Designing a minibinder against the strand surface of ribosomal protein uS8

The binder covered a patch of small ribosomal subunit protein uS8 made of β-strands and an adjoining loop. Exposed valines gave this surface a nonpolar middle, with lysines and glutamates around the rim.

Target sequence: MTDSISQLISCLKNGCLAGKKEVVLPYSRMKEGILRILQKENYLEKVEIKGEKAKKVLVCSLKEKKDGKGIQQIKIVSKPGLRVYQKACGGKKVLGGLGLKIISTPKGLLTDKEAAKANVGGEIVLEVY

Starting binder, a helical protein of 63 residues: SPYEEAYYELLYYFLQGEKAAIEGVIKIYREGLLTDKMIQQLKNYVDAEEIERILKKAKELAQ

Structure prediction before any mutation:
């Protein structure tokens, strides 16, 4: 899990730093879930699945670095040997004043705001701003 | 399009490593779907020198 996510984060960081318009990754459900959240939260322009069956790729369109749009920083939180969990925060405001966390919960991958609304906790996978 | 599908399959092989890429090139070539356009598209994601080396090896092995 974390090795695959580390590769995803490196690919996004390198693509953004190099000013690339698109990056491509081998498909996995976990990567797709993370990328779909990033797209929904306006860190990415578009996420597409291309190819067939077991030989699919994720094509991720990056936002231009104009007016501070897109990914400014992204880091893995839970690592082998140091797992980081977040409990359900009933009634409290969403944590993280800048950006968001992606949390792996029993209800799937959620943002910290979504996890709080659903009153579930989980493993903090990554942070982005 | 069978050509678009072949392109993304080939790209998938290149993302797996050199051995997989060589096998993928041979497969797509034998299916009659390998085009110059496809090779140019690969250069958006794969180093041109790596592509040329892999194409050379695939041609040698396909004979």
């Amino acid at each position: 899990m974390t090795d695959s996510i580390s590769q995803l984060i490196s690919c996004l960081k390198n693509g953004c730093l190099a000013g690339k318009k698109e990056v491509v990754l081998p498909y996995s459900r976990m990567k797709e879930g993370i990328l779909r959240i990033l797209q929904k939260e306006n860190y990415l322009e578009k996420v597409e699945i291309k190819g067939e069956k077991a030989k699919k790729v994720l094509v991720c369109s990056l936002k231009e670095k104009k007016d501070g749009k897109g990914i400014q920083q992204i880091k893995i939180v839970s690592k082998p040997g140091l797992r980081v969990y977040q409990k359900a925060c009933g009634g409290k405001k969403v944590l993280g004043g800048l950006g968001l966390k992606i949390i792996s919960t029993p209800k799937g991958l959620l943002t910290d705001k979504e996890a709080a609304k659903a009153n579930v906790g989980g493993e903090i996978v990554l942070e982005v701003y | 399009s069978p050509y678009e599908e072949a392109y993304y399959e080939l790209l998938y092989y290149f993302l797996q490593g050199e051995k997989a890429a060589i096998e993928g090139v041979i497969k797509i070539y034998r299916e009659g779907l390998l085009t110059d356009k496809m090779i140019q598209q690969l250069k958006n994601y794969v180093d041109a020198e790596e592509i040329e080396r892999i194409l050379k090896k695939a041609k040698e092995l396909a004979q």

All structures and outcomes here were computed rather than measured, with effects on binding judged from how the modelled interfaces scored.

The binder's first helix made most of the starting contacts. Its Leu11 and Leu15 lay against target Val24, Tyr8 touched target Lys50, and Glu9, Tyr12 and Tyr13 gathered around target Lys55. Tyr45, from the third helix, reached target Glu22 and Val24. Binder Glu5 and Lys27 sat near like charges, target Glu52 and Lys55 respectively. Each candidate was made from, and compared with, the best design up to that point, called the working design.

The first candidate carried Tyr8→Trp, and predicted binding was stronger. The tyrosine had rested only on target Lys50, whereas the tryptophan also reached Gly51, Val57 and Val59. Its larger ring probably buried nonpolar strand surface that had been left uncovered. This became the working design.

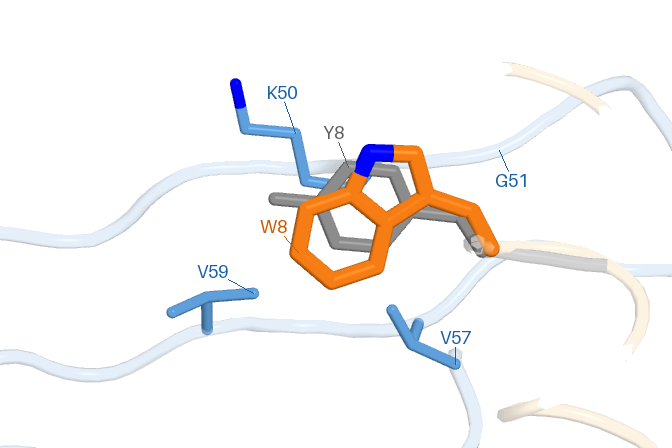
Binder Tyr8→Trp beside target Lys50, Gly51, Val57 and Val59, with the old side chain gray, the new one orange and target residues blue. In every panel, a dashed line is a polar contact in that particular model; a bond that most other predictions lack is treated as absent in the text.

Tyr13→Asn together with Tyr45→Asp reduced predicted binding. Tyr13 had lain along target Lys55 and hydrogen-bonded to it, while Tyr45 had bonded to target Glu22 and covered Val24. No reliable pose emerged. Lost ring packing or an aspartate near Glu22 could each have contributed.

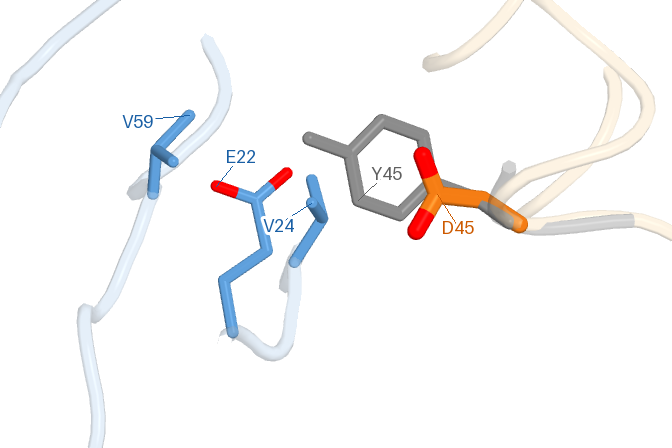
Binder Tyr45→Asp near target Glu22, Val24 and Val59.

With Leu11→His, predicted affinity decreased sharply. The leucine had met target Val24 in a simple hydrocarbon contact, and the histidine variant could not be placed with confidence. A polar ring was probably a poor partner for a valine, which offers no side-chain hydrogen bonds.

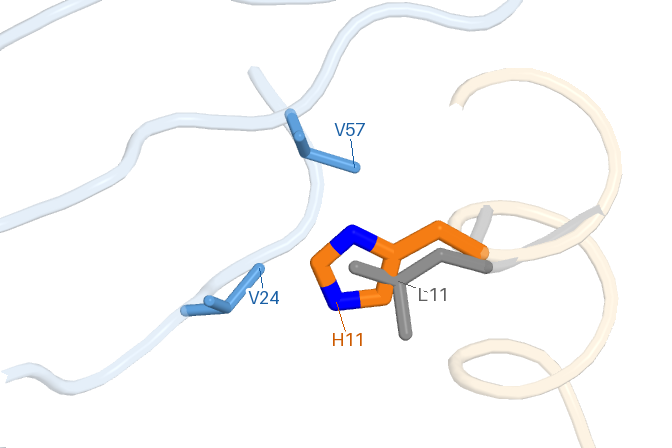
Binder Leu11→His, overlaid on the earlier pose, with target Val24 and Val57.

Pairing Tyr12→Asp with Tyr45→Arg made predicted binding much weaker. Tyr12 had hydrogen-bonded to the backbone of target Ala54 and leaned on Lys55 and Val57. The new charges might have seemed to suit Lys55 and Glu22, yet the model found no dependable arrangement, perhaps because neither residue replaced an aromatic face.

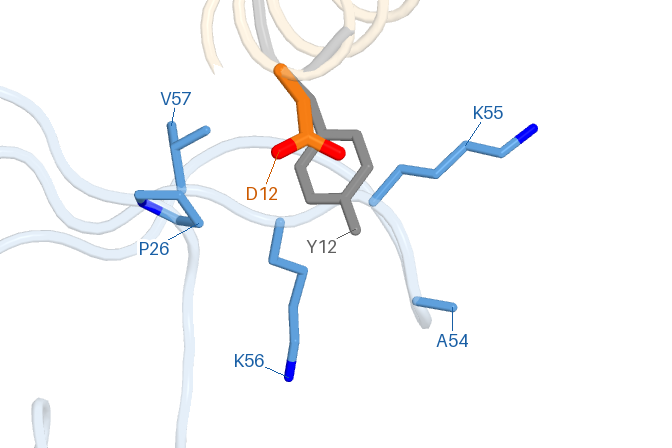
Binder Tyr12→Asp, overlaid on the earlier pose, near target Ala54, Lys55 and Val57.

Leu11→Pro gave far lower predicted affinity, and the position of the binder became uncertain. Proline lacks the backbone NH that a helix needs, so besides removing the leucine from target Val24, it may have distorted the main binding helix.

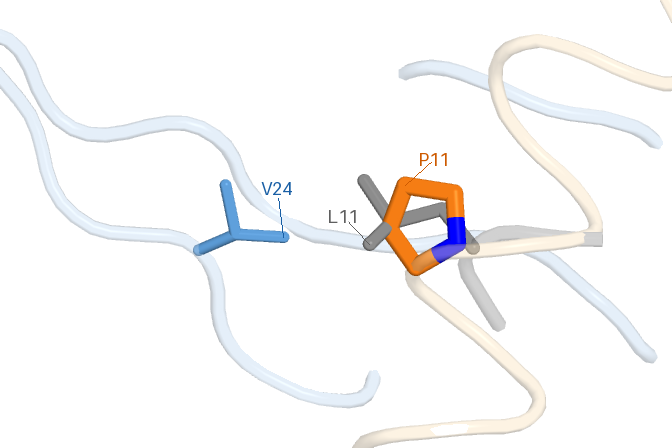
Binder Leu11→Pro beside target Val24.

The Trp8→Met candidate scored far below the working design in the predictions and had no trustworthy pose. Methionine is hydrophobic, but its thin, flexible chain presumably could not span target Lys50, Gly51, Val57 and Val59 as the flat, rigid tryptophan had.

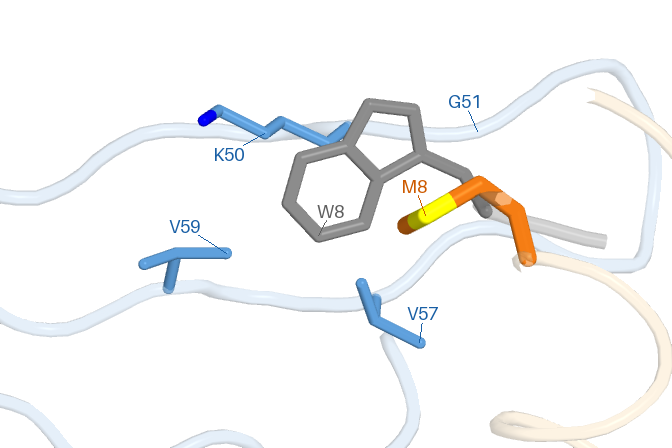
Binder Trp8→Met with target Lys50, Gly51, Val57 and Val59.

After Leu15→Gly, predicted binding was greatly reduced. The leucine had covered target Val24, Leu25 and Pro26, and without it no convincing complex formed in the model. Glycine leaves nothing to pack with and also tends to loosen helices, so both effects were plausible.

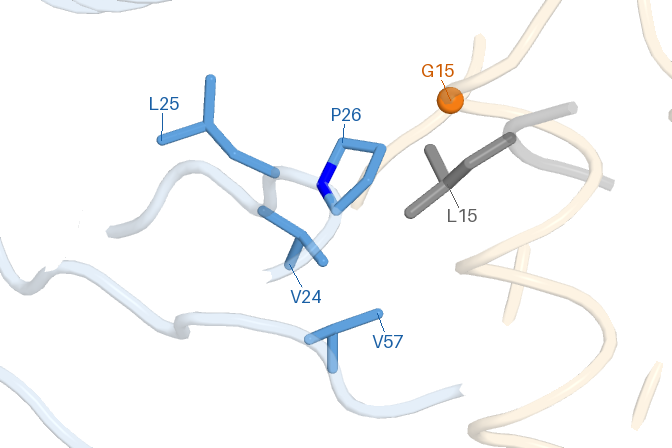
Binder Leu15→Gly near target Val24, Leu25 and Pro26.

Combining Trp8→Met with Leu15→Met left predicted binding much weaker. Flexible chains replaced the residues that had covered target Val57, Val59 and the Val24 to Pro26 stretch, and the pose was unresolved. Since Met8 alone had already caused a large drop, this said little about Met15.

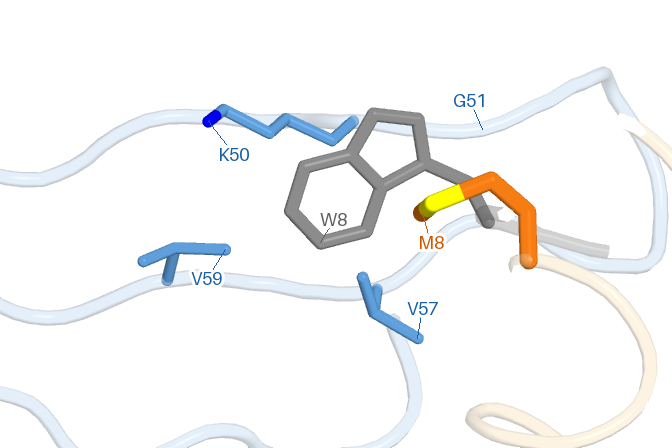
Binder Trp8→Met, from the double substitution, with target Lys50, Val57 and Val59.

For Tyr13→Arg with Leu15→Asn, predicted affinity decreased steeply. No binding mode was well supported, so the reasons were inferred from the old contacts. Arginine would bring positive charge toward target Lys55, and asparagine would put a short amide on the nonpolar patch at Val24. Either could have been costly.

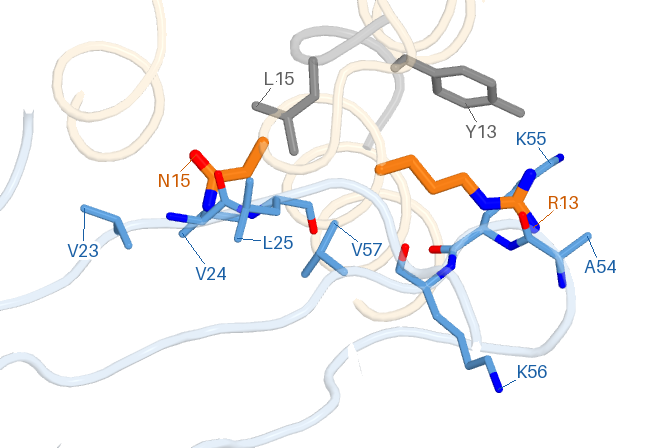
Binder Tyr13→Arg and Leu15→Asn, overlaid on the earlier pose, near target Val24, Leu25 and Lys55.

Glu5→Arg plus Tyr45→Val lowered predicted affinity. Arginine should have relieved the like-charge pairing with target Glu52, but valine could not reproduce the tyrosine's hydrogen bond to target Glu22 and had less reach toward Val24. The pose was unreliable, and the two effects could not be separated.

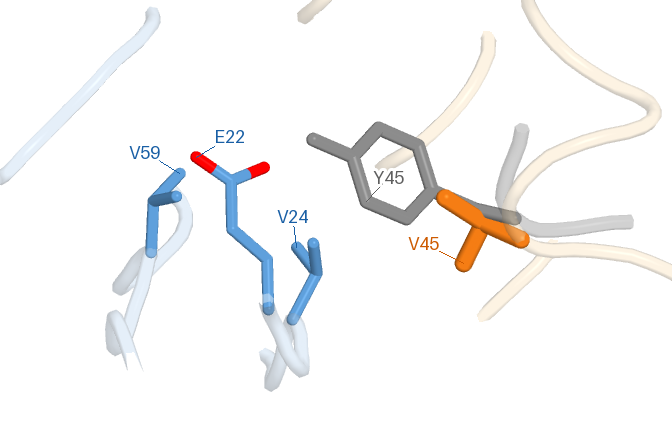
Binder Tyr45→Val near target Glu22, Val24 and Val59.

When Tyr12→Trp and Leu15→Phe were made together, predicted binding was weaker. The old residues, about a helical turn apart, had covered target Lys55, Val57 and Val24 through Pro26. Enlarging both may have crowded that space, although the model was too uncertain to show a clash.

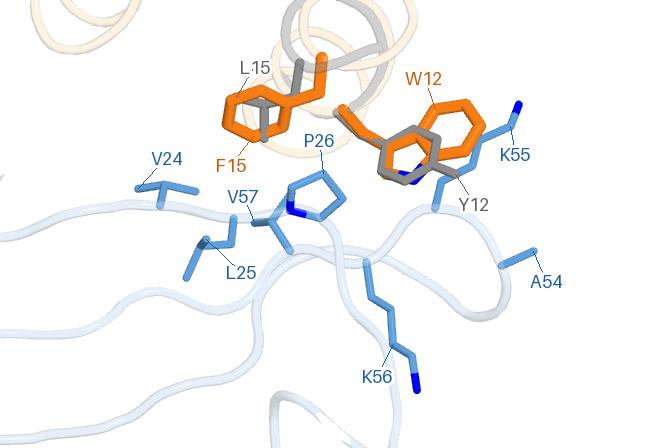
Binder Tyr12→Trp and Leu15→Phe with target Val24, Pro26, Lys55 and Val57.

Leu15→Gln on its own produced much lower predicted affinity and no credible placement. Glutamine is close to leucine in size and comfortable in helices, which suggested that the contact with target Val24, Leu25 and Pro26 depended on nonpolar character.

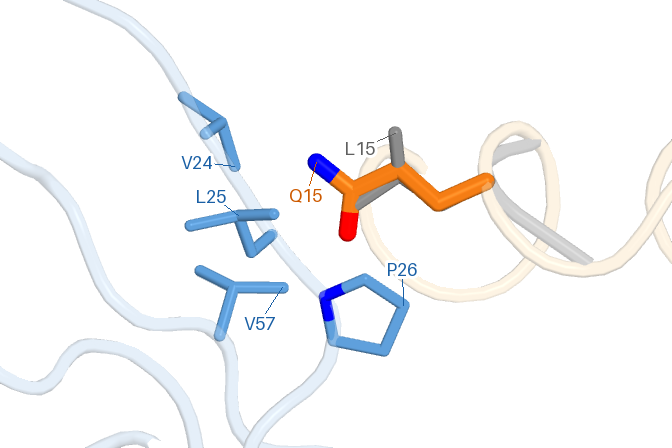
Binder Leu15→Gln, overlaid on the earlier pose, with target Val24, Leu25 and Pro26.

A candidate with Tyr12→Leu and Tyr45→Trp scored well below the working design, by a large predicted margin. Both residues remained hydrophobic, but the hydroxyls that had bonded to target Ala54 and Glu22 were gone and both shapes had changed. Without a settled pose, neither substitution could be singled out.

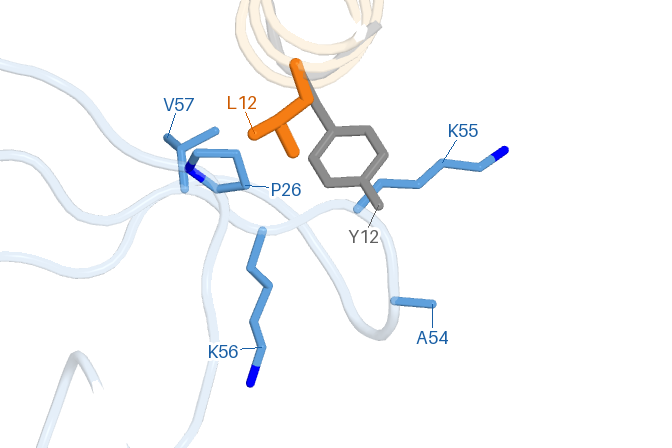
Binder Tyr12→Leu, overlaid on the earlier pose, near target Ala54, Lys55 and Val57.

Leu11→Phe alongside Tyr12→Trp reduced predicted binding severely. Larger rings replaced adjacent residues that had touched target Val24, Lys55 and Val57. The complex could not be modelled confidently, possibly because the added bulk held the helix away from the strands.

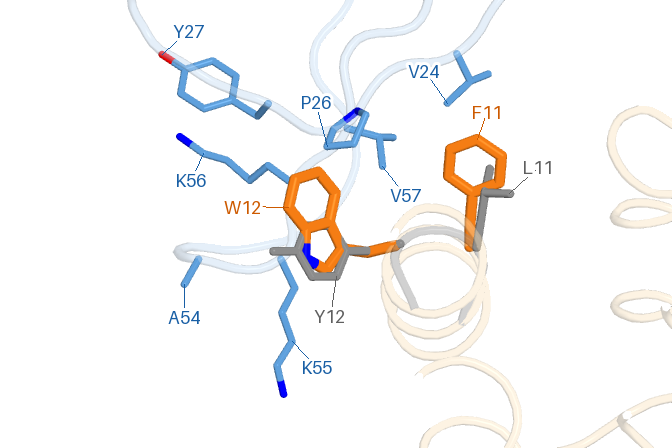
Binder Leu11→Phe and Tyr12→Trp, overlaid on the earlier pose, near target Val24, Lys55 and Val57.

With Trp8→Tyr and Leu15→Phe, predicted binding was essentially unchanged. Tyr8 kept target Lys50, Val57 and Val59, lost Gly51, and gained Val24 and a hydrogen bond to Glu22. Phe15 added Val57 to the leucine's contacts. Elsewhere, binder Tyr45 gained a hydrogen bond to the target Val24 backbone and Glu5 was no longer near target Glu52, but Glu9 lost its packing and salt bridge with target Lys55. Gains and losses apparently cancelled, and the working design still differed from the start only by Trp8.

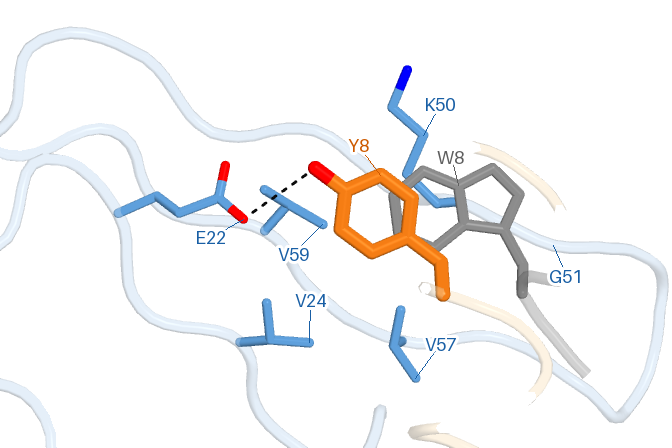
Binder Trp8→Tyr with target Glu22, Val24, Lys50, Val57 and Val59.

Tyr12→Trp alone increased predicted affinity and was carried forward. The tryptophan gave up the hydrogen bond to target Ala54 but packed against Lys56 as well as Lys55 and Val57, so broader coverage seemed to outweigh that bond. The earlier losses with Trp12 therefore pointed to its companions, Phe11 and Phe15, at least in those combinations.

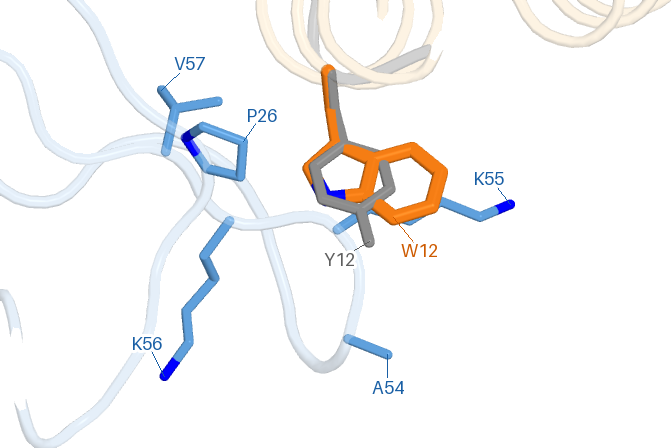
Binder Tyr12→Trp with target Ala54, Lys55, Lys56 and Val57.

Glu5→Lys with Leu11→Val improved predicted binding, and both substitutions joined the working design. Lys5 still lay against target Glu52, now forming a salt bridge in place of a like-charge pairing. Val11 kept the contact with target Val24, while binder Tyr13 stopped packing against target Lys55. The charge reversal was an appealing explanation, but the smaller valine may also have helped the helix fit.

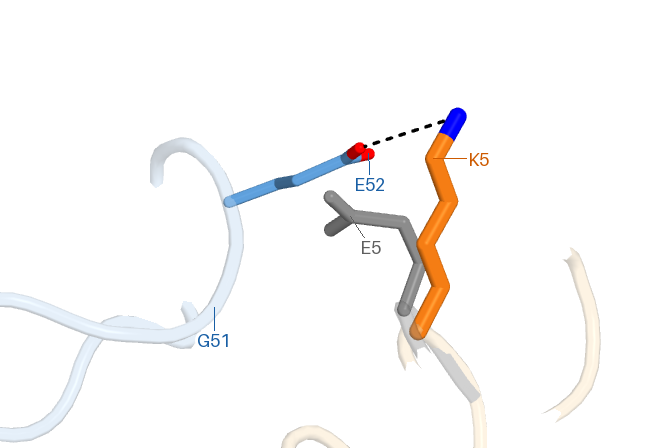
Binder Glu5→Lys beside target Gly51 and Glu52.

Next came Asp36→Glu, Val46→Phe and Leu61→Glu, which together gave higher predicted affinity. These binder positions lay in the third helix, a loop and the fourth helix, and none touched the target consistently before or after. The contacts did not explain the gain, though an effect on the binder's own fold was possible. All three were kept.

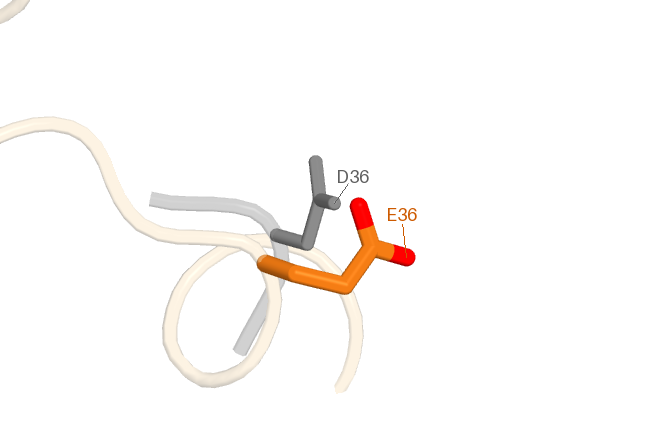
Binder Asp36→Glu, with no target residue close enough to be drawn.

Trp8→Tyr, Trp12→Tyr and Glu23→Lys together made predicted binding far weaker. Tyr8 held on to target Lys50 but lost Val57 and Val59. Tyr12 touched target Lys55 and Val57 just as the tryptophan had in this working design, and binder position 23 made no lasting contact either way. Uncovering the valines was the most visible cause, although the other substitutions could have shared in the loss.

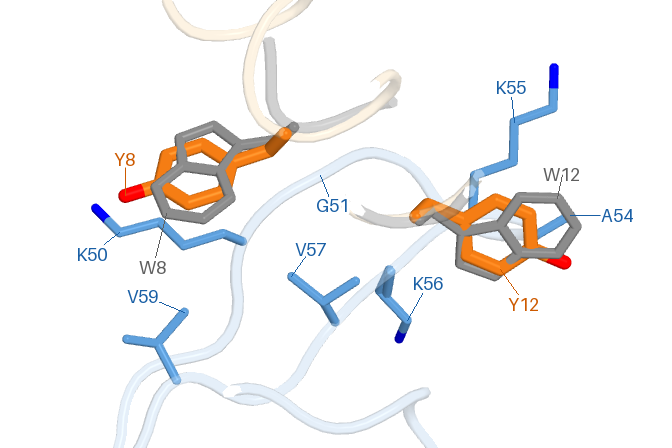
Binder Trp8→Tyr and Trp12→Tyr with target Lys50, Lys55, Val57 and Val59.

The best design overall carried Glu5→Lys, Tyr8→Trp, Leu11→Val, Tyr12→Trp, Asp36→Glu, Val46→Phe and Leu61→Glu. Its predicted binding was much stronger than that of the starting binder, and its interface was modelled with confidence.

Final sequence: SPYEKAYWELVWYFLQGEKAAIEGVIKIYREGLLTEKMIQQLKNYFDAEEIERILKKAKEEAQ

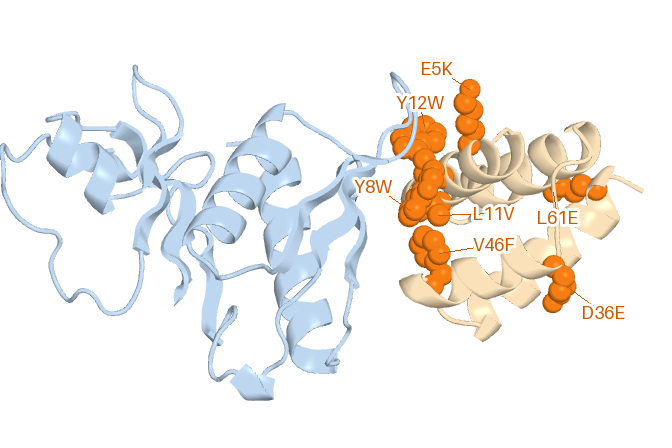
The final complex, with the target pale blue, the binder pale orange and side chains that differ from the start shown as orange spheres.

The predictions favored a helix that covered the target's valines with large rings and compact nonpolar residues. Tryptophan was preferred at binder position 8, over target Lys50, Val57 and Val59, and at position 12, over Lys55 and Val57. Each gave a predicted gain on its own. Position 11 suited leucine or valine against target Val24. Position 15 suited leucine against Val24, Leu25, Pro26 and Val57, with phenylalanine tolerated when both 8 and 12 were tyrosine.

At the rim, the favored design used complementary partners: binder Lys5 for target Glu52, Glu9 and Tyr13 for target Lys55, and Tyr45 hydrogen-bonding to target Glu22 while covering Val23 and Val24. Every candidate that replaced Tyr13 or Tyr45 lost ground, but none of these rim positions was changed alone, so that evidence was less direct. The predictions argued against polar residues at 11 or 15, proline or glycine at those helical sites, methionine at 8, and phenylalanine at 11 or 15 next to Trp12.